User: The target is a DinB family protein from the Bacteroidota/Chlorobiota group.

Target sequence: MLSTRLFRELYHHMEWADAEVWRAISQTAEAEGDQALHDKLYHTHATQRVFLQLWSGESIDRYDPSRFSSLKEIYEWVQSYHDNATQFLSSLNDADLDNPLLIPWSRMFERALGKPPEPTTLGETLFQVANHTTYHRGQINSRLRELGGEPPLVDYIAWIWGGRPEPVWKSY

Starting minibinder: MSVREIKKEMYRIAEETFGDDMSDEVDNALTFMVIFVDDDSEKNLEEAEYYLEEVLRLKREYLRKNGR

Predicted structure:
Amino acid sequence: MLSTRLFRELYHHMEWADAEVWRAISQTAEAEGDQALHDKLYHTHATQRVFLQLWSGESIDRYDPSRFSSLKEIYEWVQSYHDNATQFLSSLNDADLDNPLLIPWSRMFERALGKPPEPTTLGETLFQVANHTTYHRGQINSRLRELGGEPPLVDYIAWIWGGRPEPVWKSY
Amino acid sequence: MSVREIKKEMYRIAEETFGDDMSDEVDNALTFMVIFVDDDSEKNLEEAEYYLEEVLRLKREYLRKNGR
Repeated sequence: MLSTRLFRELYHHMEWADAEVWRAISQTAEAEGDQALHDKLYHTHATQRVFLQLWSGESIDRYDPSRFSSLKEIYEWVQSYHDNATQFLSSLNDADLDNPLLIPWSRMFERALGKPPEPTTLGETLFQVANHTTYHRGQINSRLRELGGEPPLVDYIAWIWGGRPEPVWKSY
Repeated sequence: MSVREIKKEMYRIAEETFGDDMSDEVDNALTFMVIFVDDDSEKNLEEAEYYLEEVLRLKREYLRKNGR
């Protein structure tokens, strides 16, 4: 049974892990010029933002390849996401997690499936964002190492063992 | 064309052709590309090419309606 307490924990970890990875990015000289890293960071955080906008009933940001001229701009965008996501989660009750959620772009996936997509709930999409971010953070860390950076240990269990440290968002 | 190049072309067409007059169909295609089509796998390249052609079709229809 999913609960808002569990999701607040998952998202608290996600923020800490994102902050730790971004610190390593800021310390990696080759990161700024790397298009592959830029694209993966934009994709990962755009997905976070789009779902938050959907949950909040806001207009969905369109893809805009010129939106960010630097990793610093993406970094600041990520910080604002986590602040807003924390606020959104604080407003939820456990019963809200079972609410159906219509995803406007899900019909585009129908072609690949050969059938209409099955319905989803708010809680399922909350989990999707955390799970999706973890998947791509692994790819980001792999690329960071290829660029000579030092990816941090950001496993969920390591966060718990460390006492659930607060995320640290230093100046980029 | 790579998936990255196709996404940029879709964005360029959407902004230059439709601007604020953009339909939900075009808008949802752009969102889908951001969320689900994220590497140059053969499957993703096929999906990206399909949606680029759909945006081009919608561009042709839009321009025809506006006397072009």

All structures and outcomes here are computed predictions, with no laboratory measurement behind them.

Is Val34Lys + Glu53Gly a gain-of-affinity variant of this binder?

Reply: Binder Val34 rests against target Tyr63 and makes a backbone hydrogen bond to target His43; Glu53 has no stable contact. Predicted affinity falls below that of the starting design, our reference. The variant cannot be placed confidently on the target. Burying a charge may be costly, or glycine may weaken the binder's third helix.

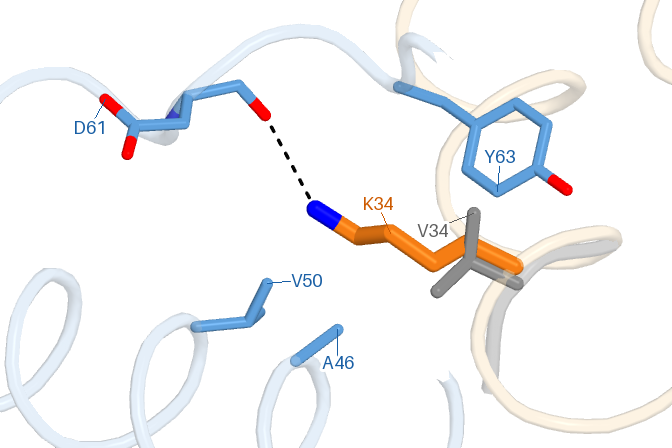
Val34Lys, with the old side chain gray, the new one orange, and target Ala46, Val50, Asp61 and Tyr63 blue. In every panel, a dashed line is a polar contact in that particular model; some don't hold up in repeat predictions, and the text doesn't count them.

User: Say what Ile35Arg does to the interaction.

Reply: Ile35, in the binder's second helix, nestles against target Thr47, Val50 and Trp105. The substitution greatly loosens the predicted interaction, leaving no reliable binding arrangement. This largely nonpolar patch probably cannot accommodate a long, charged side chain.

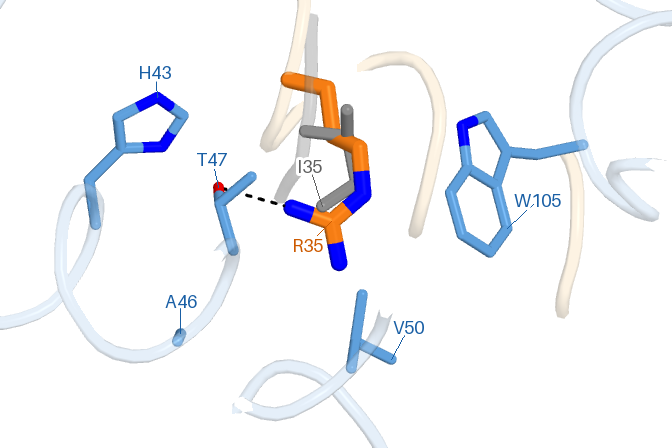
Ile35Arg beside target Thr47, Val50 and Trp105.

User: How does Lys7Leu + Tyr11Lys look for binding?

Reply: Both original residues reach from the first helix to target Tyr63, and Tyr11 also covers target Asp64 and Pro65. Predicted binding deteriorates sharply, and the binder's placement becomes uncertain. Losing the broad aromatic contact is a plausible cause, though either substitution could contribute.

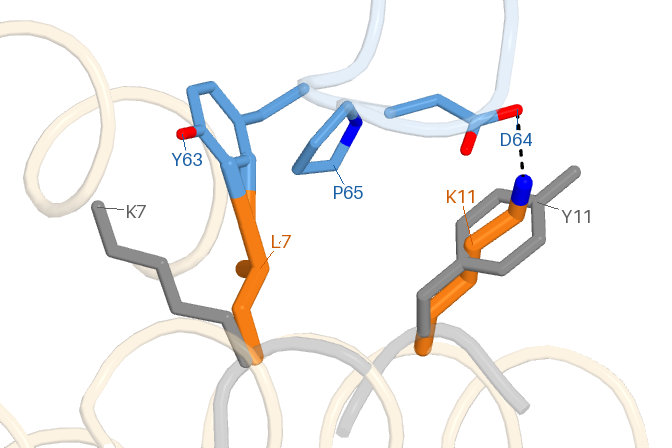
Lys7Leu + Tyr11Lys with target Tyr63, Asp64 and Pro65.

User: Does Asp38His + Tyr50Asp gain affinity?

Reply: Asp38, in a binder loop, forms a salt bridge with target Lys40 and hydrogen bonds to target His43 and His136. Binder Tyr50 leans on target Arg111. Predicted affinity drops steeply, with no dependable complex. The pair removes both a charge pairing and a ring contact, so the cause is unresolved.

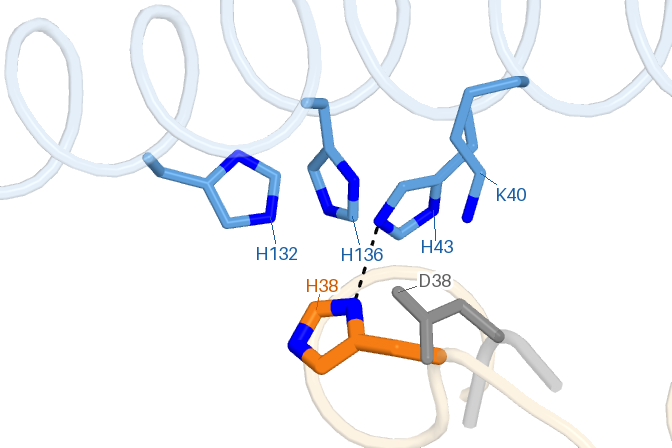
Asp38His near target Lys40, His43, His132 and His136.

User: What does Asp38Thr + Glu47Gln do to the interaction?

Reply: Binder Asp38 pairs with target Lys40, and binder Glu47 with target Arg111. The modelled interaction becomes much looser, and its geometry is uncertain. Neither neutral replacement can form a salt bridge, but the two losses need not matter equally.

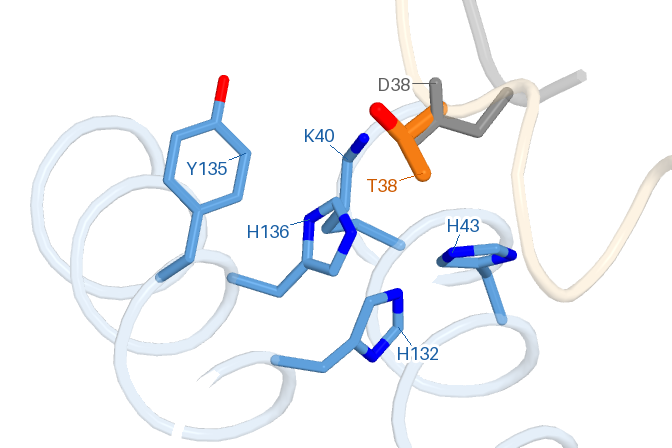
Asp38Thr near target Lys40, His43 and His136.

User: How does Asp38Val look on its own?

Reply: Asp38 sits among target Lys40, His43 and His136. Predicted binding is very poor, again without a trustworthy placement. Valine offers neither charge nor side-chain hydrogen bonds to this polar site, suggesting that losing the aspartate could also account for the previous two results.

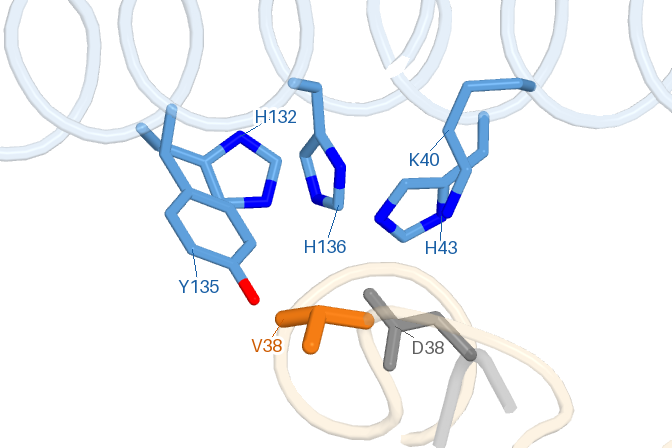
Asp38Val with target Lys40, His43 and His136.

User: Is Tyr50Phe a gain-of-affinity substitution?

Reply: Tyr50, in the third helix, lies against target Arg111. Predicted affinity is essentially unchanged, so the starting design remains the reference. Phenylalanine keeps the contact, which suggests that the hydroxyl adds little.

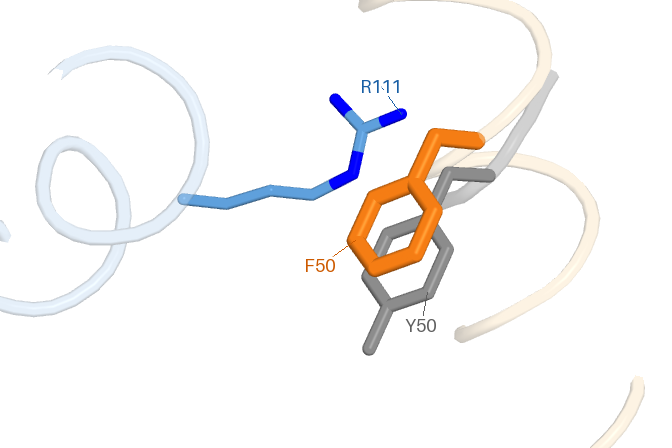
Tyr50Phe beside target Arg111.

User: Say what Asp27Lys + Val34Leu does to the interaction.

Reply: In the second helix, Asp27 only grazes target Arg62, while Val34 meets target His43 and Tyr63. The predicted interaction tightens greatly, and this variant becomes the reference. Leu34 keeps both contacts and also reaches target Ala46. Lys27 puts a positive charge near target Arg62, normally unfavorable, so fuller nonpolar packing by leucine is the likelier explanation, although it is not isolated.

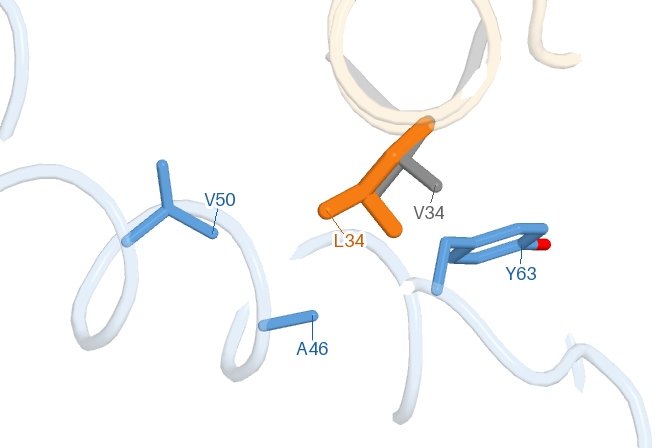
Val34Leu among target Ala46, Val50 and Tyr63.

User: How does Lys8Val look for binding?

Reply: Lys8, in the first helix, touches target Pro65. The result is unremarkable, with predicted binding about the same, and the reference keeps lysine. Valine also touches the proline, so this contact seems not to need a charge.

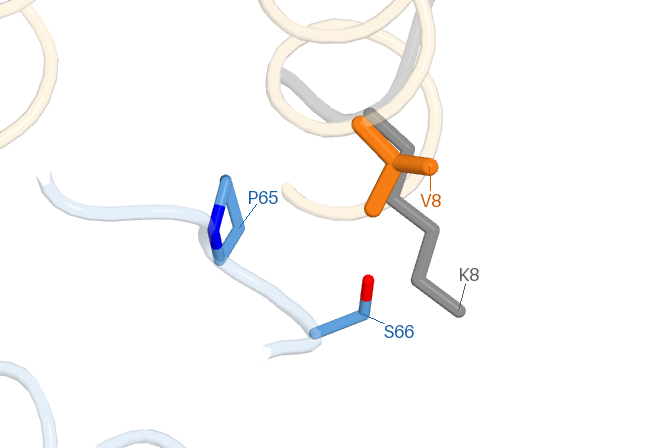
Lys8Val next to target Pro65 and Ser66.

User: Does Phe32Tyr + Glu47Trp raise affinity?

Reply: Binder Phe32 sits against target Met108 and Phe109, and Glu47 pairs with target Arg111. Predicted affinity decreases. Tyr32 keeps its neighbors and adds target Trp105, Trp47 trades the salt bridge for target Phe109 and Ala112, and binder Phe36 also reaches that phenylalanine. These added contacts do not explain the decline.

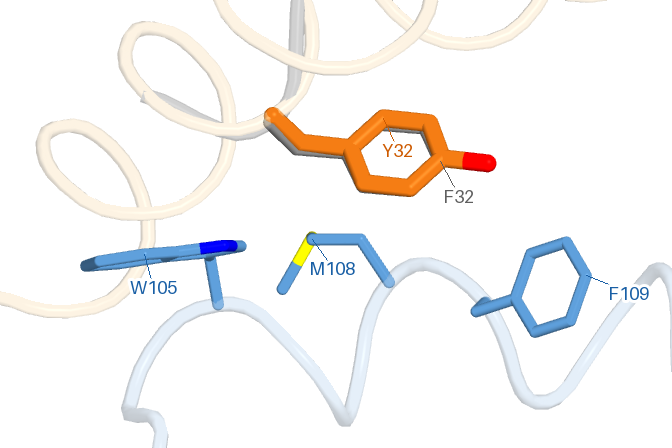
Phe32Tyr with target Trp105, Met108 and Phe109.

User: What does Thr31Asn do to the interaction?

Reply: Thr31, in the second helix, contacts target Trp105. The substitution loosens the predicted interaction. Asparagine retains that contact and hydrogen bonds to the backbone of target Asp61. Binder Tyr11 gains a hydrogen bond to target Asp64, while binder Gly19 loses its backbone bond to target Arg62. The new bonds may not repay the cost of stripping water from an amide.

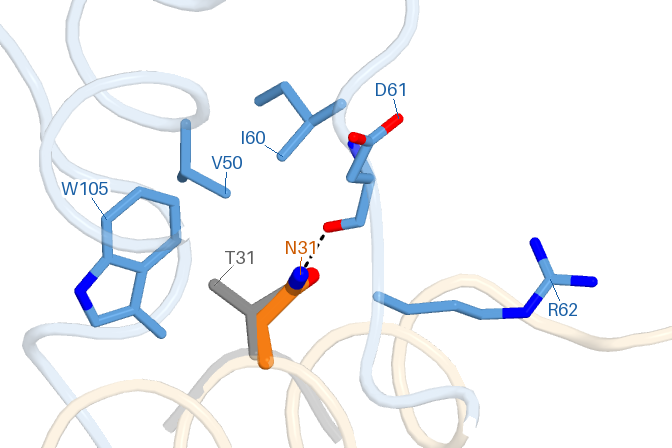
Thr31Asn near target Ile60, Asp61 and Trp105.

User: How does Glu25Asp + Leu34Gln look?

Reply: Binder Glu25 just brushes target Met108, while Leu34 meets target His43, Ala46 and Tyr63. Predicted binding deteriorates severely, although Asp25 gains a salt bridge to target Arg107 and Gln34 keeps leucine's partners. A polar amide probably suits this pocket poorly, consistent with the earlier lysine variant, but Asp25 could share the blame.

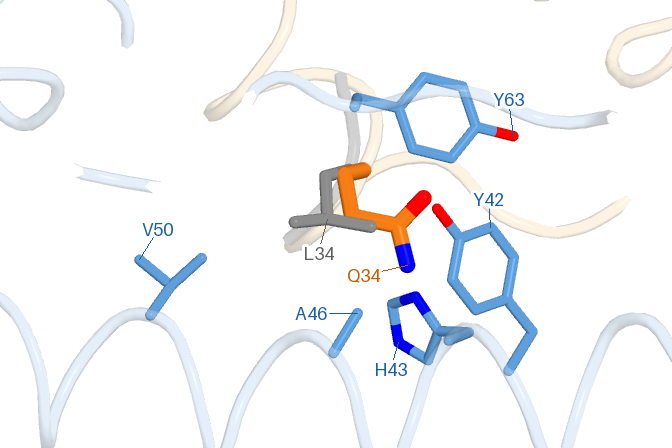
Leu34Gln among target His43, Ala46 and Tyr63.

User: Is Tyr11Gly + Phe32His a gain-of-affinity variant?

Reply: In the reference, Tyr11 spans the target loop from Arg62 to Pro65, and Phe32 touches target Met108 and Phe109. Predicted affinity is much reduced. His32 keeps both neighbors, but Gly11 makes no lasting contact. Losing the tyrosine ring may dominate, with glycine's flexibility and histidine's polarity possibly adding to the cost.

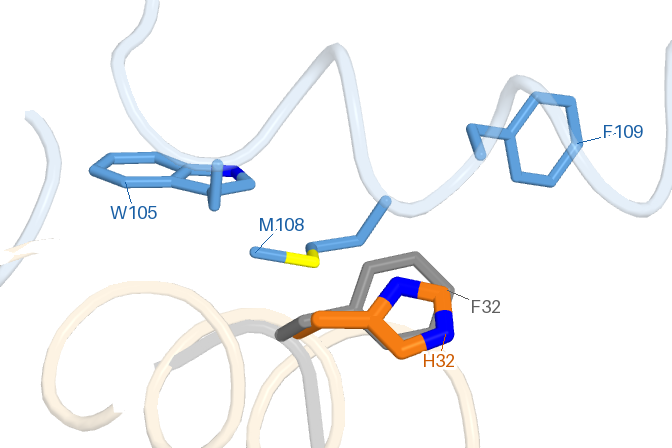
Phe32His beside target Trp105, Met108 and Phe109.

User: Say what Tyr11Lys does alone.

Reply: Tyr11 lies along that same target loop. The predicted interaction loosens drastically, and no convincing complex emerges. This isolates the position's importance: a flexible, charged chain apparently cannot replace the flat ring.

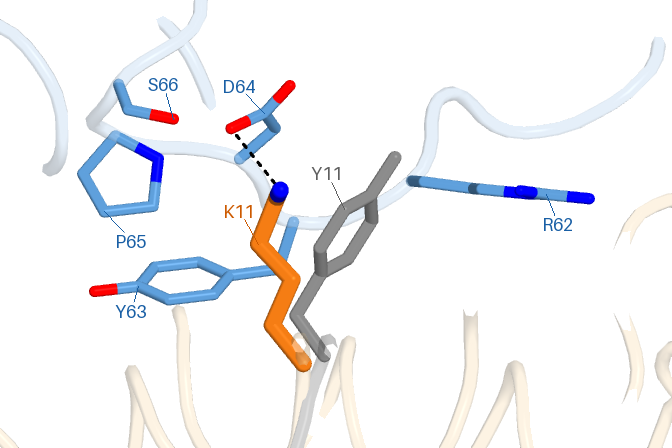
Tyr11Lys with target Arg62 through Ser66.

User: How does Asn28Asp look for binding?

Reply: Asn28, in the second helix, touches target Pro104 and Trp105 and hydrogen bonds to the proline's backbone. It looks promising: predicted binding improves, making this the reference. Asp28 contacts target Pro104 and Met108 and forms a salt bridge with target Arg107. Adding a complementary charge at nearly the same size probably outweighs the lost hydrogen bond, though contacts also shift elsewhere.

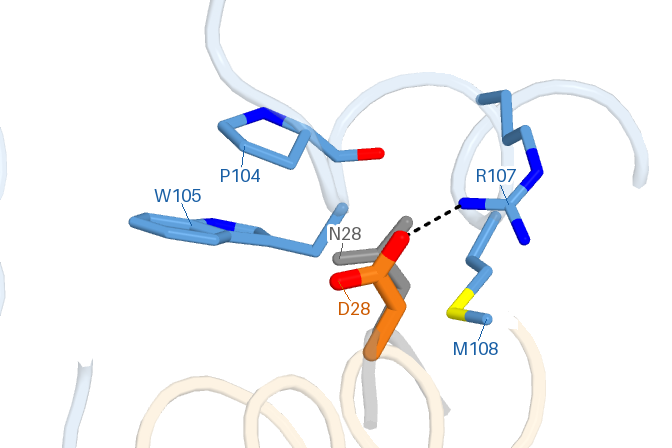
Asn28Asp near target Pro104, Trp105, Arg107 and Met108.

User: Does Asp28Phe + Asp38Thr gain affinity?

Reply: These binder aspartates pair with target Arg107 and Lys40, respectively. Predicted affinity falls heavily. Phe28 rests on target Pro104 and Trp105, Thr38 scarcely reaches target His43, and binder Leu30 loses its backbone hydrogen bond with target Tyr63. Both salt bridges disappear, though losing Asp38 may be enough to explain the result.

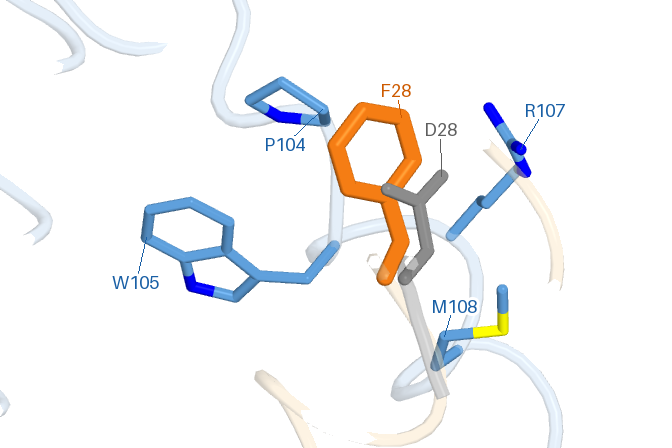
Asp28Phe with target Pro104, Trp105, Arg107 and Met108.

User: What does Arg4Leu + Met22Gln do to the interaction?

Reply: Arg4, in the first helix, hydrogen bonds to target Gln35 and pairs with target Asp39; binder loop residue Met22 touches target Arg62. The modelled interaction loosens greatly, despite some new contacts elsewhere. Gln22 still meets Arg62, whereas Leu4 merely rests against Asp39. The loss of Arg4's polar bonds is the likelier cause, but remains an inference.

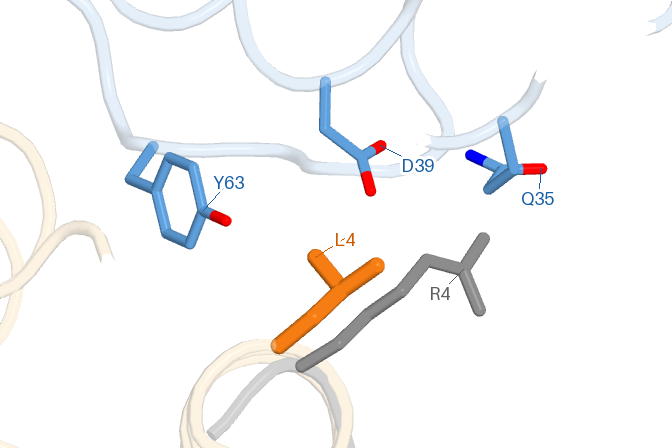
Arg4Leu beside target Gln35, Asp39 and Tyr63.

User: How does Glu47Ile look for binding?

Reply: Glu47, in the third helix, forms a salt bridge with target Arg111. Predicted binding improves, and this becomes the reference. Ile47 has no consistent target contact, so the gain lacks a direct explanation. The binder may settle differently: its Glu25 now pairs with target Arg107 and its Ile35 reaches target Ala46, while Asp28 and Phe36 lose contact with target Met108 and Trp105, respectively.

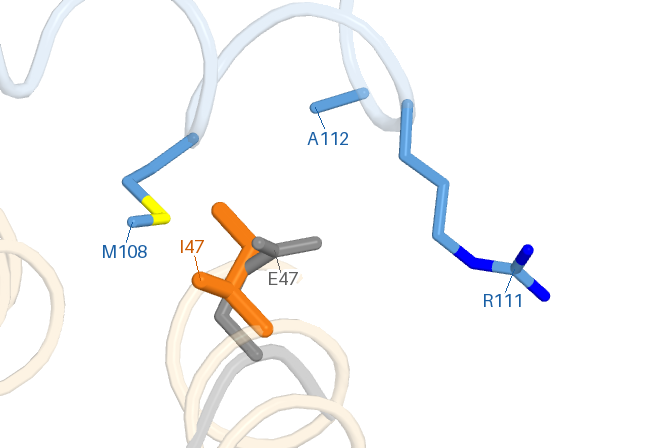
Glu47Ile near target Met108, Arg111 and Ala112.

User: Which design is best overall?

Reply: The one carrying Asp27Lys + Asn28Asp + Val34Leu + Glu47Ile, which has a confidently modelled interface and far better predicted binding than the start.

Final sequence: MSVREIKKEMYRIAEETFGDDMSDEVKDALTFMLIFVDDDSEKNLEIAEYYLEEVLRLKREYLRKNGR

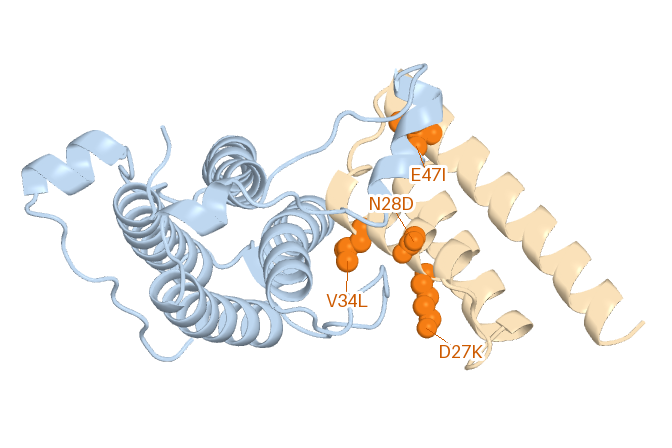
The final complex, with the target pale blue, the binder pale orange and the substituted side chains as orange spheres.

User: What does this target want from a binder?

Reply: The predictions favor a nonpolar center on the binder's second helix: Leu34 against target Ala46 and Tyr63, Ile35 against target Thr47, Val50 and Trp105, and Phe32 against target Met108 and Phe109. The evidence for positions 32 and 34 comes only from paired substitutions. Threonine is preferred to asparagine at binder position 31, and Tyr11 supplies an aromatic face for the target loop around Tyr63.

Around that center, they favor matched charges: binder Asp38 by target Lys40 and His43, Asp28 by target Arg107, and probably Arg4 by target Asp39. Not every salt bridge is worth keeping, since isoleucine outperforms glutamate at binder position 47. Position 8 tolerates valine, and position 50 phenylalanine.

The predictions argue against charged or strongly polar side chains at binder positions 34 and 35, against removing the ring at 11 or the carboxylate at 38, and against assuming that extra contacts mean tighter binding.